A phenylalanine sits on one strand of this target, a nuclear transport factor 2 family protein from Flavobacterium, offering its aromatic ring to a 64-residue minibinder. All structures and binding outcomes here are computed predictions, not measurements.

Target sequence: MKFRTLLLSAPAMMLLACEKPIERSELGESEISEIKTEIQEIEDRYAIAVNSKNVDSIMTYYADDAISYDSNAKPLHGKEEIRESMEDLAKGFPKRAGIKYTITEIIPSSDGQQVIEIGHYKISDPKGINYGTGNFFSIFHKRNGKYVCIRDMQTPDDNK

Starting binder: MINFNDIEDLRPLYALKKELEKRKEPAKEDGSPEGKKIAKGLEFKIKVIEFAIKILEEILEEQQ

Structure prediction before any mutation:
């Protein structure tokens, strides 16, 4: 019977964990930049889908088990509830307005399998008149080699 | 079948929140219209990060 590897190391290291510095991503800056580019491409496709009112394309953003939050409404659970909301959005979205999503921050997990995105959105018309701005977050998980949104929320900048 | 950990580490979010709070204080104390606008923008970003932390903590609790 061999206890050589399991008896002595793990518990002592756990006692020292509260002094351990905050662990940064194991990803290098080049890898983080590649992830940011990939997330920006996803947001650009999402914006195109929203602006063209293409609900099928909008739904490719979301995981099957996604939850979409609104600060003033009940969360939407799963693709069916999110789809219904996006269909209502498509009906009510001003014909001339477009939305743009800009990443302000990404925070990948140490293995790159989860990405937290903080961003800013702007809704304007072709003349550049501002109809609204706000902040959003999205949480992506990498599933089958692709990032899909599992959680999101947006908050308008001007909540009157 | 595959059980992925949906959350690994919230420490980068707490660090980002702390950094934004540090940047907000001088902008708030500046008192100029520009300083006030910067501080308000940071407040909204901090609020979004706080919601993200809360949601990730809830996910972690559900997966215990």
């Amino acid at each position: 019977m061999k206890f050589r590897t399991l008896l002595l190391s793990a518990p002592a290291m756990m006692l020292l964990a509260c002094e351990k510095p905050i662990e940064r991503s194991e990803l290098g800056e080049s890898e983080i930049s590649e992830i940011k580019t990939e997330i920006q491409e996803i947001e650009d496709r999402y914006a195109i889908a929203v602006n063209s009112k293409n609900v099928d394309s909008i739904m490719t953003y979301y995981a099957d088990d996604a939850i979409s939050y609104d600060s003033n409404a009940k969360p939407l659970h799963g693709k069916e509830e999110i789809r219904e909301s996006m269909e209502d959005l498509a009906k009510g979205f001003p014909k001339r307005a477009g939305i743009k999503y800009t990443i302000t921050e990404i925070i990948p997990s140490s293995d790159g399998q989860q990405v937290i995105e903080i961003g800013h959105y702007k809704i304007s018309d072709p003349k550049g008149i501002n109809y609204g701005t706000g902040n959003f977050f999205s949480i992506f998980h990498k599933r089958n080699g692709k990032y899909v949104c599992i959680r999101d929320m947006q908050t308008p900048d001007d909540n009157k | 079948m595959i059980n992925f950990n949906d959350i690994e580490d919230l420490r980068p979010l707490y660090a980002l929140k702390k950094e934004l709070e540090k940047r907000k204080e001088p902008a708030k104390e500046d008192g100029s219209p520009e300083g006030k606008k910067i501080a308000k923008g940071l407040e909204f970003k901090i609020k979004v990060i706080e919601f993200a932390i809360k949601i990730l903590e809830e996910i972690l609790e559900e997966q215990q």

That ring is the target's Phe137. The binder's second helix lies over it, while the first reaches the target's Glu105, Ile107 and Ser110. Every change is made in the binder, and each mutant is compared with the reference, the best design so far.

## Mutant 1

Problem: Do p.Arg11Lys, p.Leu16Gln and p.Ala52Tyr strengthen, weaken or preserve binding?

Solution: They weaken it, by this estimate, and no reliable complex emerges. In the reference, Arg11 forms a salt bridge with target Glu23, Leu16 touches target Glu105, and Ala52 rests on target Phe137, where tyrosine may not fit.

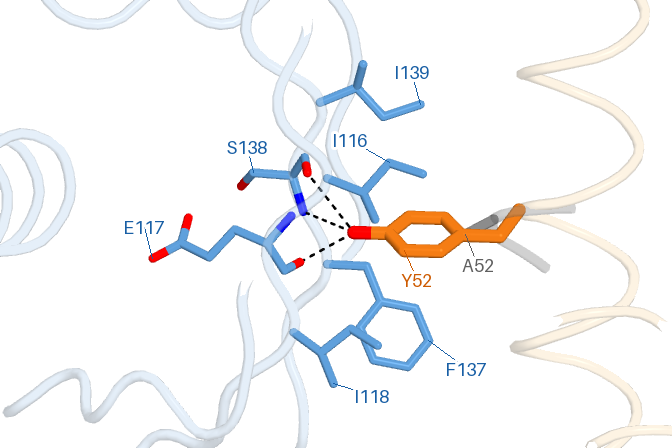
Binder p.Ala52Tyr near target Ile118 and Phe137, with the old side chain gray, the new one orange and target residues blue. Only one of the repeated predictions is pictured each time, with dashes for its possible hydrogen bonds; a bond that most other predictions lack is treated as absent in the text.

## Mutant 2

Problem: Do p.Val48Tyr, p.Ala52Pro and p.Ile55Leu compromise recognition?

Solution: Yes, predicted recognition suffers, and the placement is uncertain. All three original side chains meet target Phe137 from the second helix. Proline lacks the backbone hydrogen a helix needs, making it one suspect.

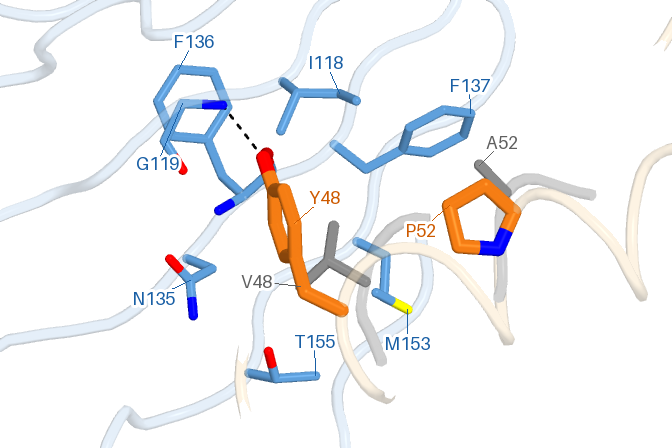
Binder p.Val48Tyr and p.Ala52Pro near target Ile118, Phe137 and Met153.

## Mutant 3

Problem: Do p.Glu8Ser, p.Leu16Phe and p.Lys45Leu make a weaker binder?

Solution: Yes, a weaker one is predicted, with no dependable structure. Binder Glu8 hydrogen-bonds to target Ser110, which a shorter serine might not reach. Leu16 contacts target Glu105, while Lys45 only grazes the surface.

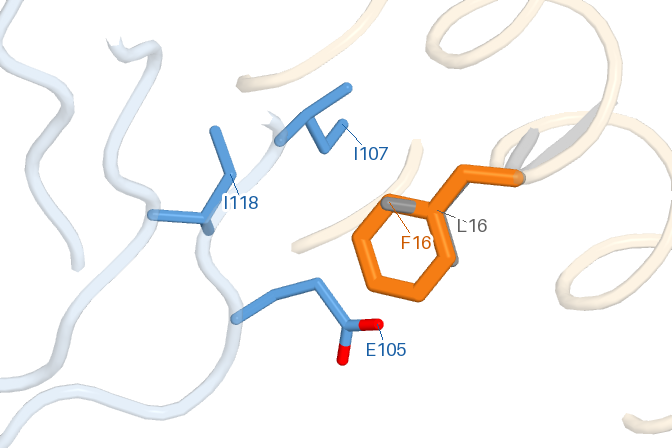
Binder p.Leu16Phe, overlaid on the reference pose, near target Glu105 and Ile107.

## Mutant 4

Problem: What do p.Leu16Asn, p.Phe44Tyr and p.Ile49Leu do to binding?

Solution: They weaken it, by this estimate. The original residues touch the target's Glu105, Asp157 and Ile118, respectively. Without a trustworthy new pose, the contacts cannot explain the loss.

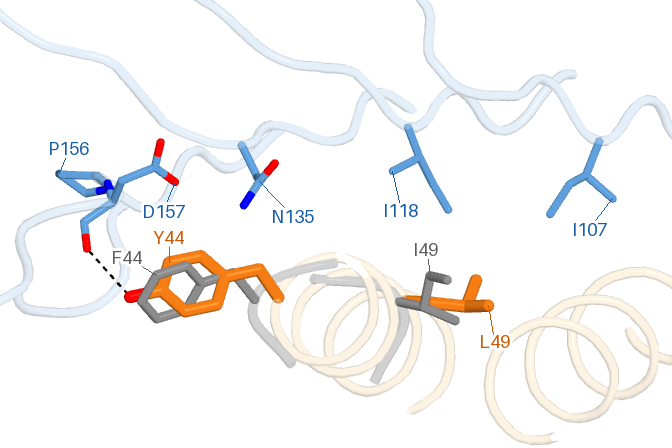
Binder p.Phe44Tyr and p.Ile49Leu near target Asp157 and Ile118.

## Mutant 5

Problem: Is recognition compromised by p.Phe44Leu and p.Ile55Leu?

Solution: No, modelled recognition is about the same, and the reference stays. Binder Leu44 still meets target Asp157, suggesting that a ring is optional there. Leu55 keeps the target's Tyr69 and Phe137, but the binder shifts, and both Leu55 and Ile59 lose target Arg151.

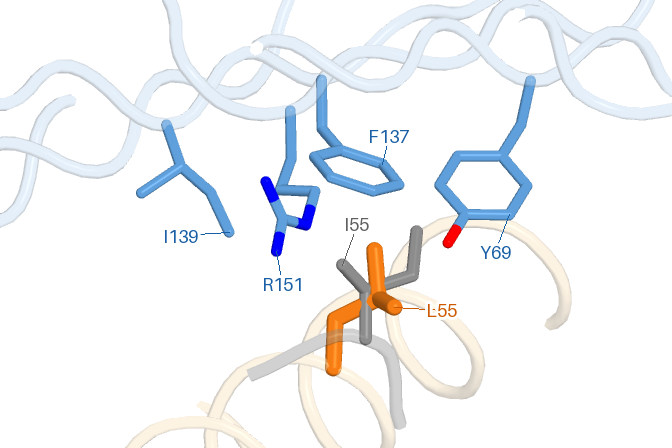
Binder p.Ile55Leu near target Tyr69, Phe137 and Arg151.

## Mutant 6

Problem: Is the binder weaker with p.Phe44Tyr, p.Phe51Lys and p.Ile55Thr?

Solution: Yes, it is predicted to be weaker, and its position is unresolved. Phe44 borders target Asp157, Phe51 covers target Met153, and Ile55 meets target Phe137. Charge and polarity at the latter two positions probably suit those greasy partners poorly.

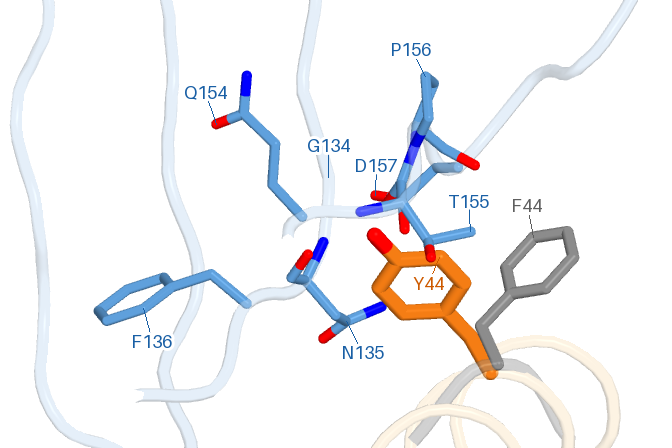
Binder p.Phe44Tyr, overlaid on the reference pose, near target Asn135 and Asp157.

## Mutant 7

Problem: Do p.Lys45Arg and p.Val48Ile strengthen, weaken or preserve binding?

Solution: They strengthen it, by this estimate, and this becomes the reference. As the binder shifts, its residue 48 trades target Ile118 for Met153 while keeping Asn135, Phe136 and Phe137. Arg45 only brushes the target, so isoleucine's extra carbon is the likelier contributor, though neither change is tested alone.

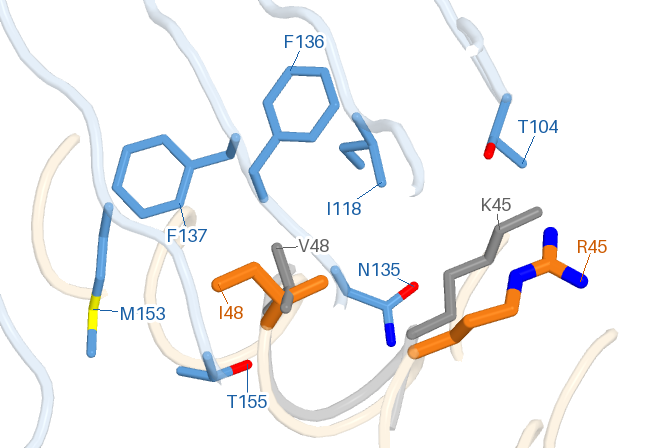
Binder p.Val48Ile and p.Lys45Arg near target Thr104, Phe137 and Met153.

## Mutant 8

Problem: Do p.Ile7Tyr, p.Arg45His and p.Ala52Thr compromise recognition?

Solution: Yes, severely in the prediction, which yields no credible complex. Binder Ile7 and Arg45 have little or no target contact. Ala52 lies against target Phe137, where branched threonine could crowd the ring.

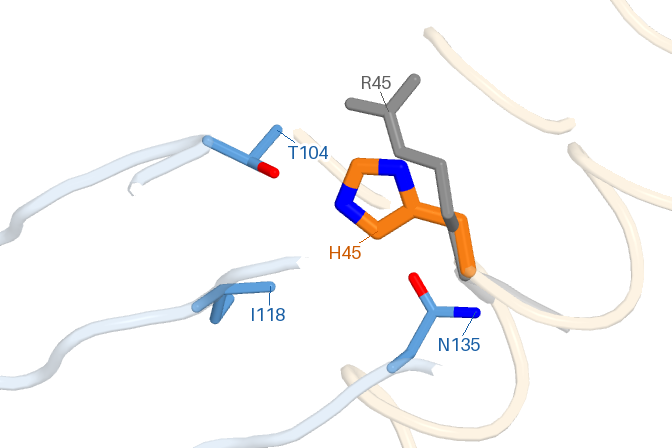
Binder p.Arg45His, overlaid on the reference pose, near target Thr104 and Asn135.

## Mutant 9

Problem: Do p.Phe51Ile and p.Glu58Trp make a weaker binder?

Solution: Yes, much weaker by prediction, with no settled pose. Binder Phe51 spans the target's Phe137 and Met153, coverage that isoleucine may not match. Tryptophan also adds bulk where Glu58 merely skims target Tyr69.

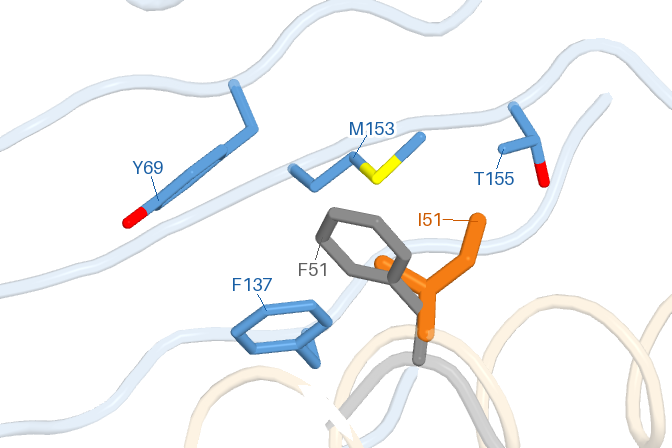
Binder p.Phe51Ile, overlaid on the reference pose, near target Phe137 and Met153.

## Mutant 10

Problem: How does binding fare with p.Arg11Glu, p.Ala52Pro and p.Leu56Phe?

Solution: It weakens greatly, by this estimate, and the docking is unreliable. Binder Arg11 has no stable contact to lose by now. Proline may distort the helix over target Phe137, and phenylalanine may overfill Leu56's place against the target's Ile116 and Ile139.

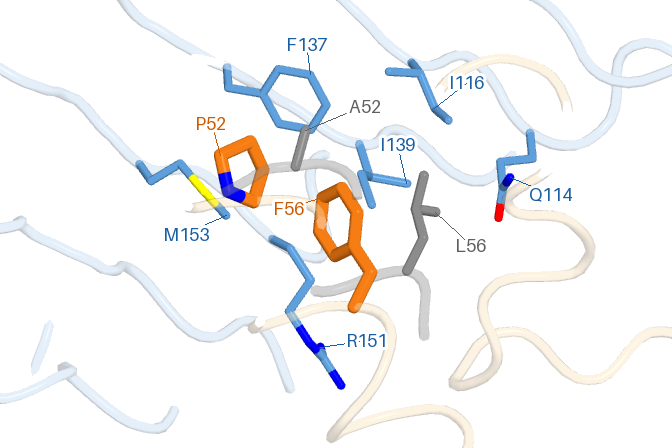
Binder p.Leu56Phe and p.Ala52Pro near target Ile116, Phe137 and Ile139.

## Mutant 11

Problem: Is recognition compromised by p.Ile48Met and p.Leu56Ser?

Solution: Yes, predicted recognition declines, leaving no convincing arrangement. Flexible methionine may not reproduce Ile48's compact fit against the target's Phe137 and Met153. Serine offers little to the target isoleucines that Leu56 touches.

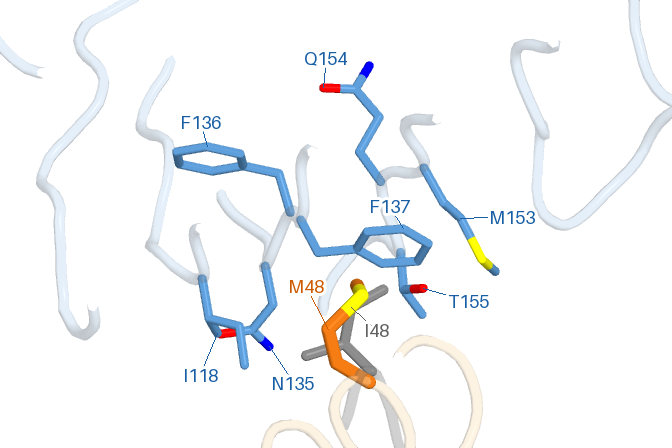
Binder p.Ile48Met near target Asn135, Phe137 and Met153.

## Mutant 12

Problem: Is the binder weaker with p.Ile2Glu, p.Leu16Tyr and p.Phe51Ala?

Solution: Yes, weaker as computed, and it cannot be placed with confidence. Ile2, in a loop, grazes target His141, and Leu16 meets target Glu105. Removing the ring that covers the target's Phe137 and Met153 is a plausible cause.

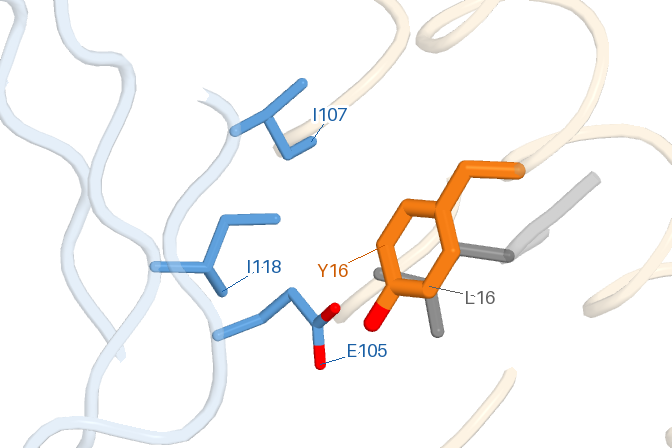
Binder p.Leu16Tyr near target Glu105, Ile107 and Ile118.

## Mutant 13

Problem: Do p.Asp9Asn, p.Gly41Ala and p.Ile55Val strengthen, weaken or preserve binding?

Solution: They strengthen it greatly, by this estimate, giving a new reference. Where Asp9 has no lasting contact, neutral Asn9 touches the target's Ser109 and Ile116 and hydrogen-bonds to its Gln114. Val55 keeps the old partners, and Ala41, though not a contact, may steady the second helix.

The pose shifts, and binder Asn5, Asp6 and Glu8 gain hydrogen bonds to the target's Asp111, Gln114 and Ser110 backbone, respectively. This network may explain the gain, but no single change can claim it.

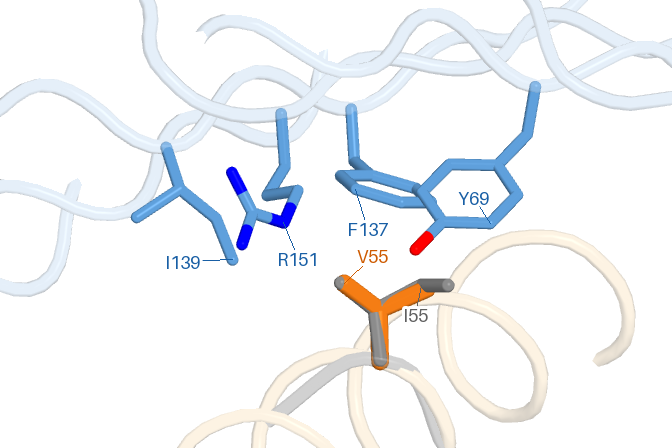
Binder p.Ile55Val, with the old binder overlaid on the new pose, near target Tyr69, Phe137 and Arg151.

## Mutant 14

Problem: Do p.Phe44Asn, p.Phe51Tyr and p.Leu56Thr compromise recognition?

Solution: No, predicted recognition improves, and all three carry forward. Binder Asn44 keeps target Asp157 and adds a hydrogen bond to the Asp158 backbone, so an amide seems to suit this acidic loop. Tyr51 preserves the ring's contacts, and Thr56 settles on target Ile116, which leucine only brushes. Binder Lys40 also reaches target Asp158, while Glu8 loses packing against target Ser110.

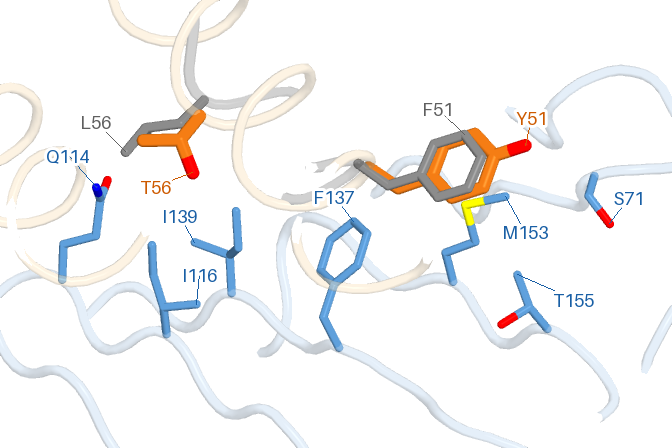
Binder p.Phe51Tyr and p.Leu56Thr near target Ile116, Phe137 and Met153.

## Mutant 15

Problem: Do p.Asn5Gln and p.Ile49Phe make a weaker binder?

Solution: Not weaker, just about equivalent in the model, so the reference stands. Binder Gln5 loses asparagine's contacts with the target's Ser109 and Asp111. Phe49 sits more firmly on target Ile118, but Ile48 loses target Met153. Gains and losses may cancel.

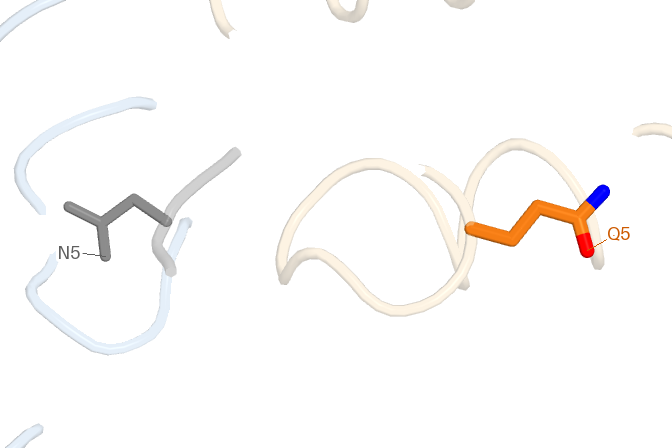
Binder p.Asn5Gln, with the old binder overlaid on the new pose and no target residue close enough to draw.

## Mutant 16

Problem: What do p.Leu16Tyr, p.Ile48Leu and p.Val55Arg do to binding?

Solution: They weaken it greatly, by this estimate. The binder docks differently: its residue 16 moves from target Glu105 to Phe137 and Met153, Leu48 slides toward target Tyr69, and Arg55 hardly makes contact. Arginine probably fits poorly in valine's spot, beside the target's aromatic rings and positive Arg151.

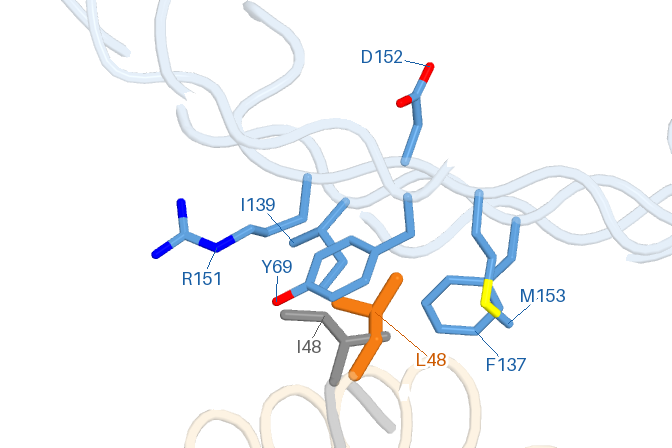
Binder p.Ile48Leu, with the old binder overlaid on the new pose, near target Tyr69, Phe137 and Arg151.

## Mutant 17

Problem: Is recognition compromised by p.Asp6Ser, p.Lys40Pro and p.Ile59Lys?

Solution: Yes, heavily by prediction, and no reliable pose remains. Each change threatens a contact: Asp6's hydrogen bond to target Gln114, Lys40's salt bridge with target Asp158, and Ile59's packing against target Ile139.

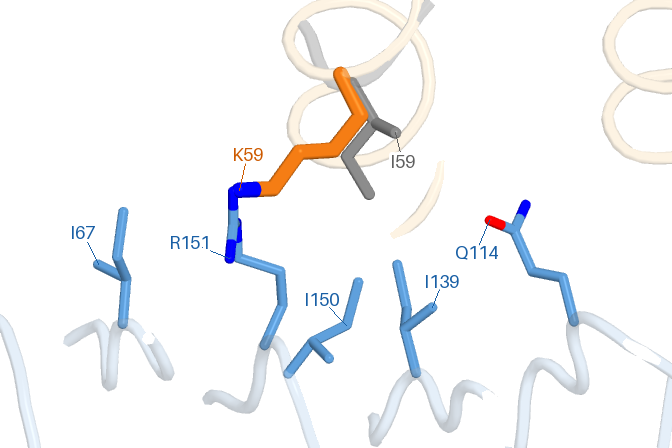
Binder p.Ile59Lys, overlaid on the reference pose, near target Ile139 and Arg151.

## Mutant 18

Problem: Is the binder weaker with p.Pro12Gly and p.Leu16Tyr?

Solution: Not weaker; it is predicted to be stronger, and both changes are kept. Where Leu16 reaches only target Glu105, Tyr16 also covers Arg24, Ile107 and Ile118. Gly12 gives up most of proline's contact with target Ile107, perhaps making room. Binder Asn5, Arg45 and Ile48 gain contacts, although Glu62 loses its salt bridge with target Arg151. Tyr16 also appears in two losing mutants, so its value may depend on the accompanying changes.

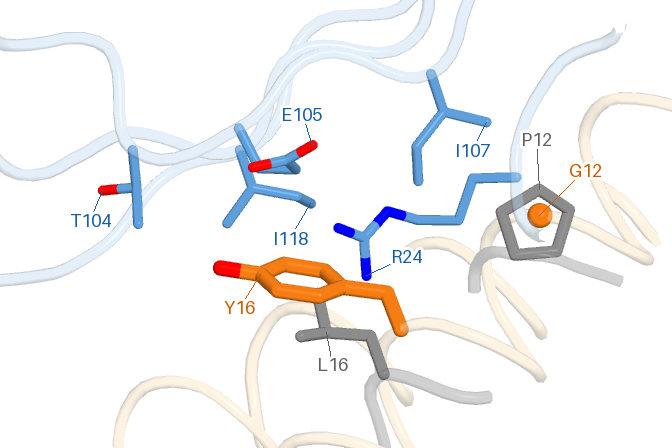
Binder p.Leu16Tyr and p.Pro12Gly near target Arg24, Glu105 and Ile107.

## What this target wants

Mutant 18 is the best overall and also carries the changes from mutants 7, 13 and 14. Its predicted binding is far better than the starting design's, with a confidently modelled interface.

Final binder: MINFNDIENLRGLYAYKKELEKRKEPAKEDGSPEGKKIAKALENRIKIIEYAIKVTEEILEEQQ

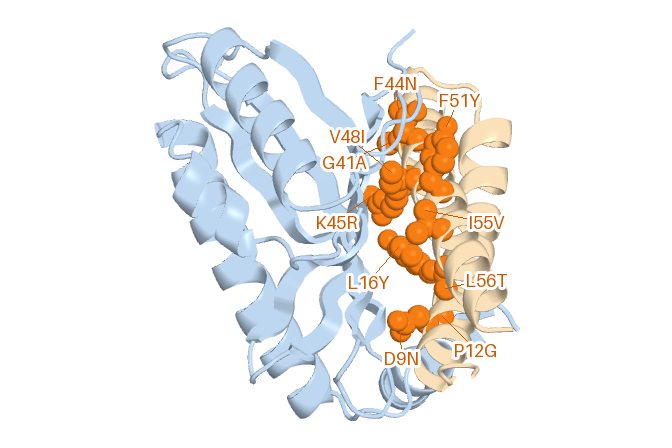
The final complex, with the target pale blue, the binder pale orange and side chains that differ from the start as orange spheres.

Around target Phe137, the predictions favor a closely fitted patch on the binder's second helix: isoleucine at 48, an aromatic ring at 51, alanine at 52 and compact valine at 55. On the first helix, they favor Leu13 and Tyr16, paired with Gly12, over the target's Ile107.

At the edges, they favor polar side chains. Binder Asn5, Asp6, Glu8 and Asn9 hydrogen-bond to the target between Ile107 and Gln114, Lys40 and Asn44 engage target Asp158, and Glu19 pairs with target Arg24.

The predictions disfavor mutants that replace Ala52, remove the ring at 51, put charge at 51 or 55, or introduce proline into the second helix. Because changes always come in groups, each of these preferences is an inference.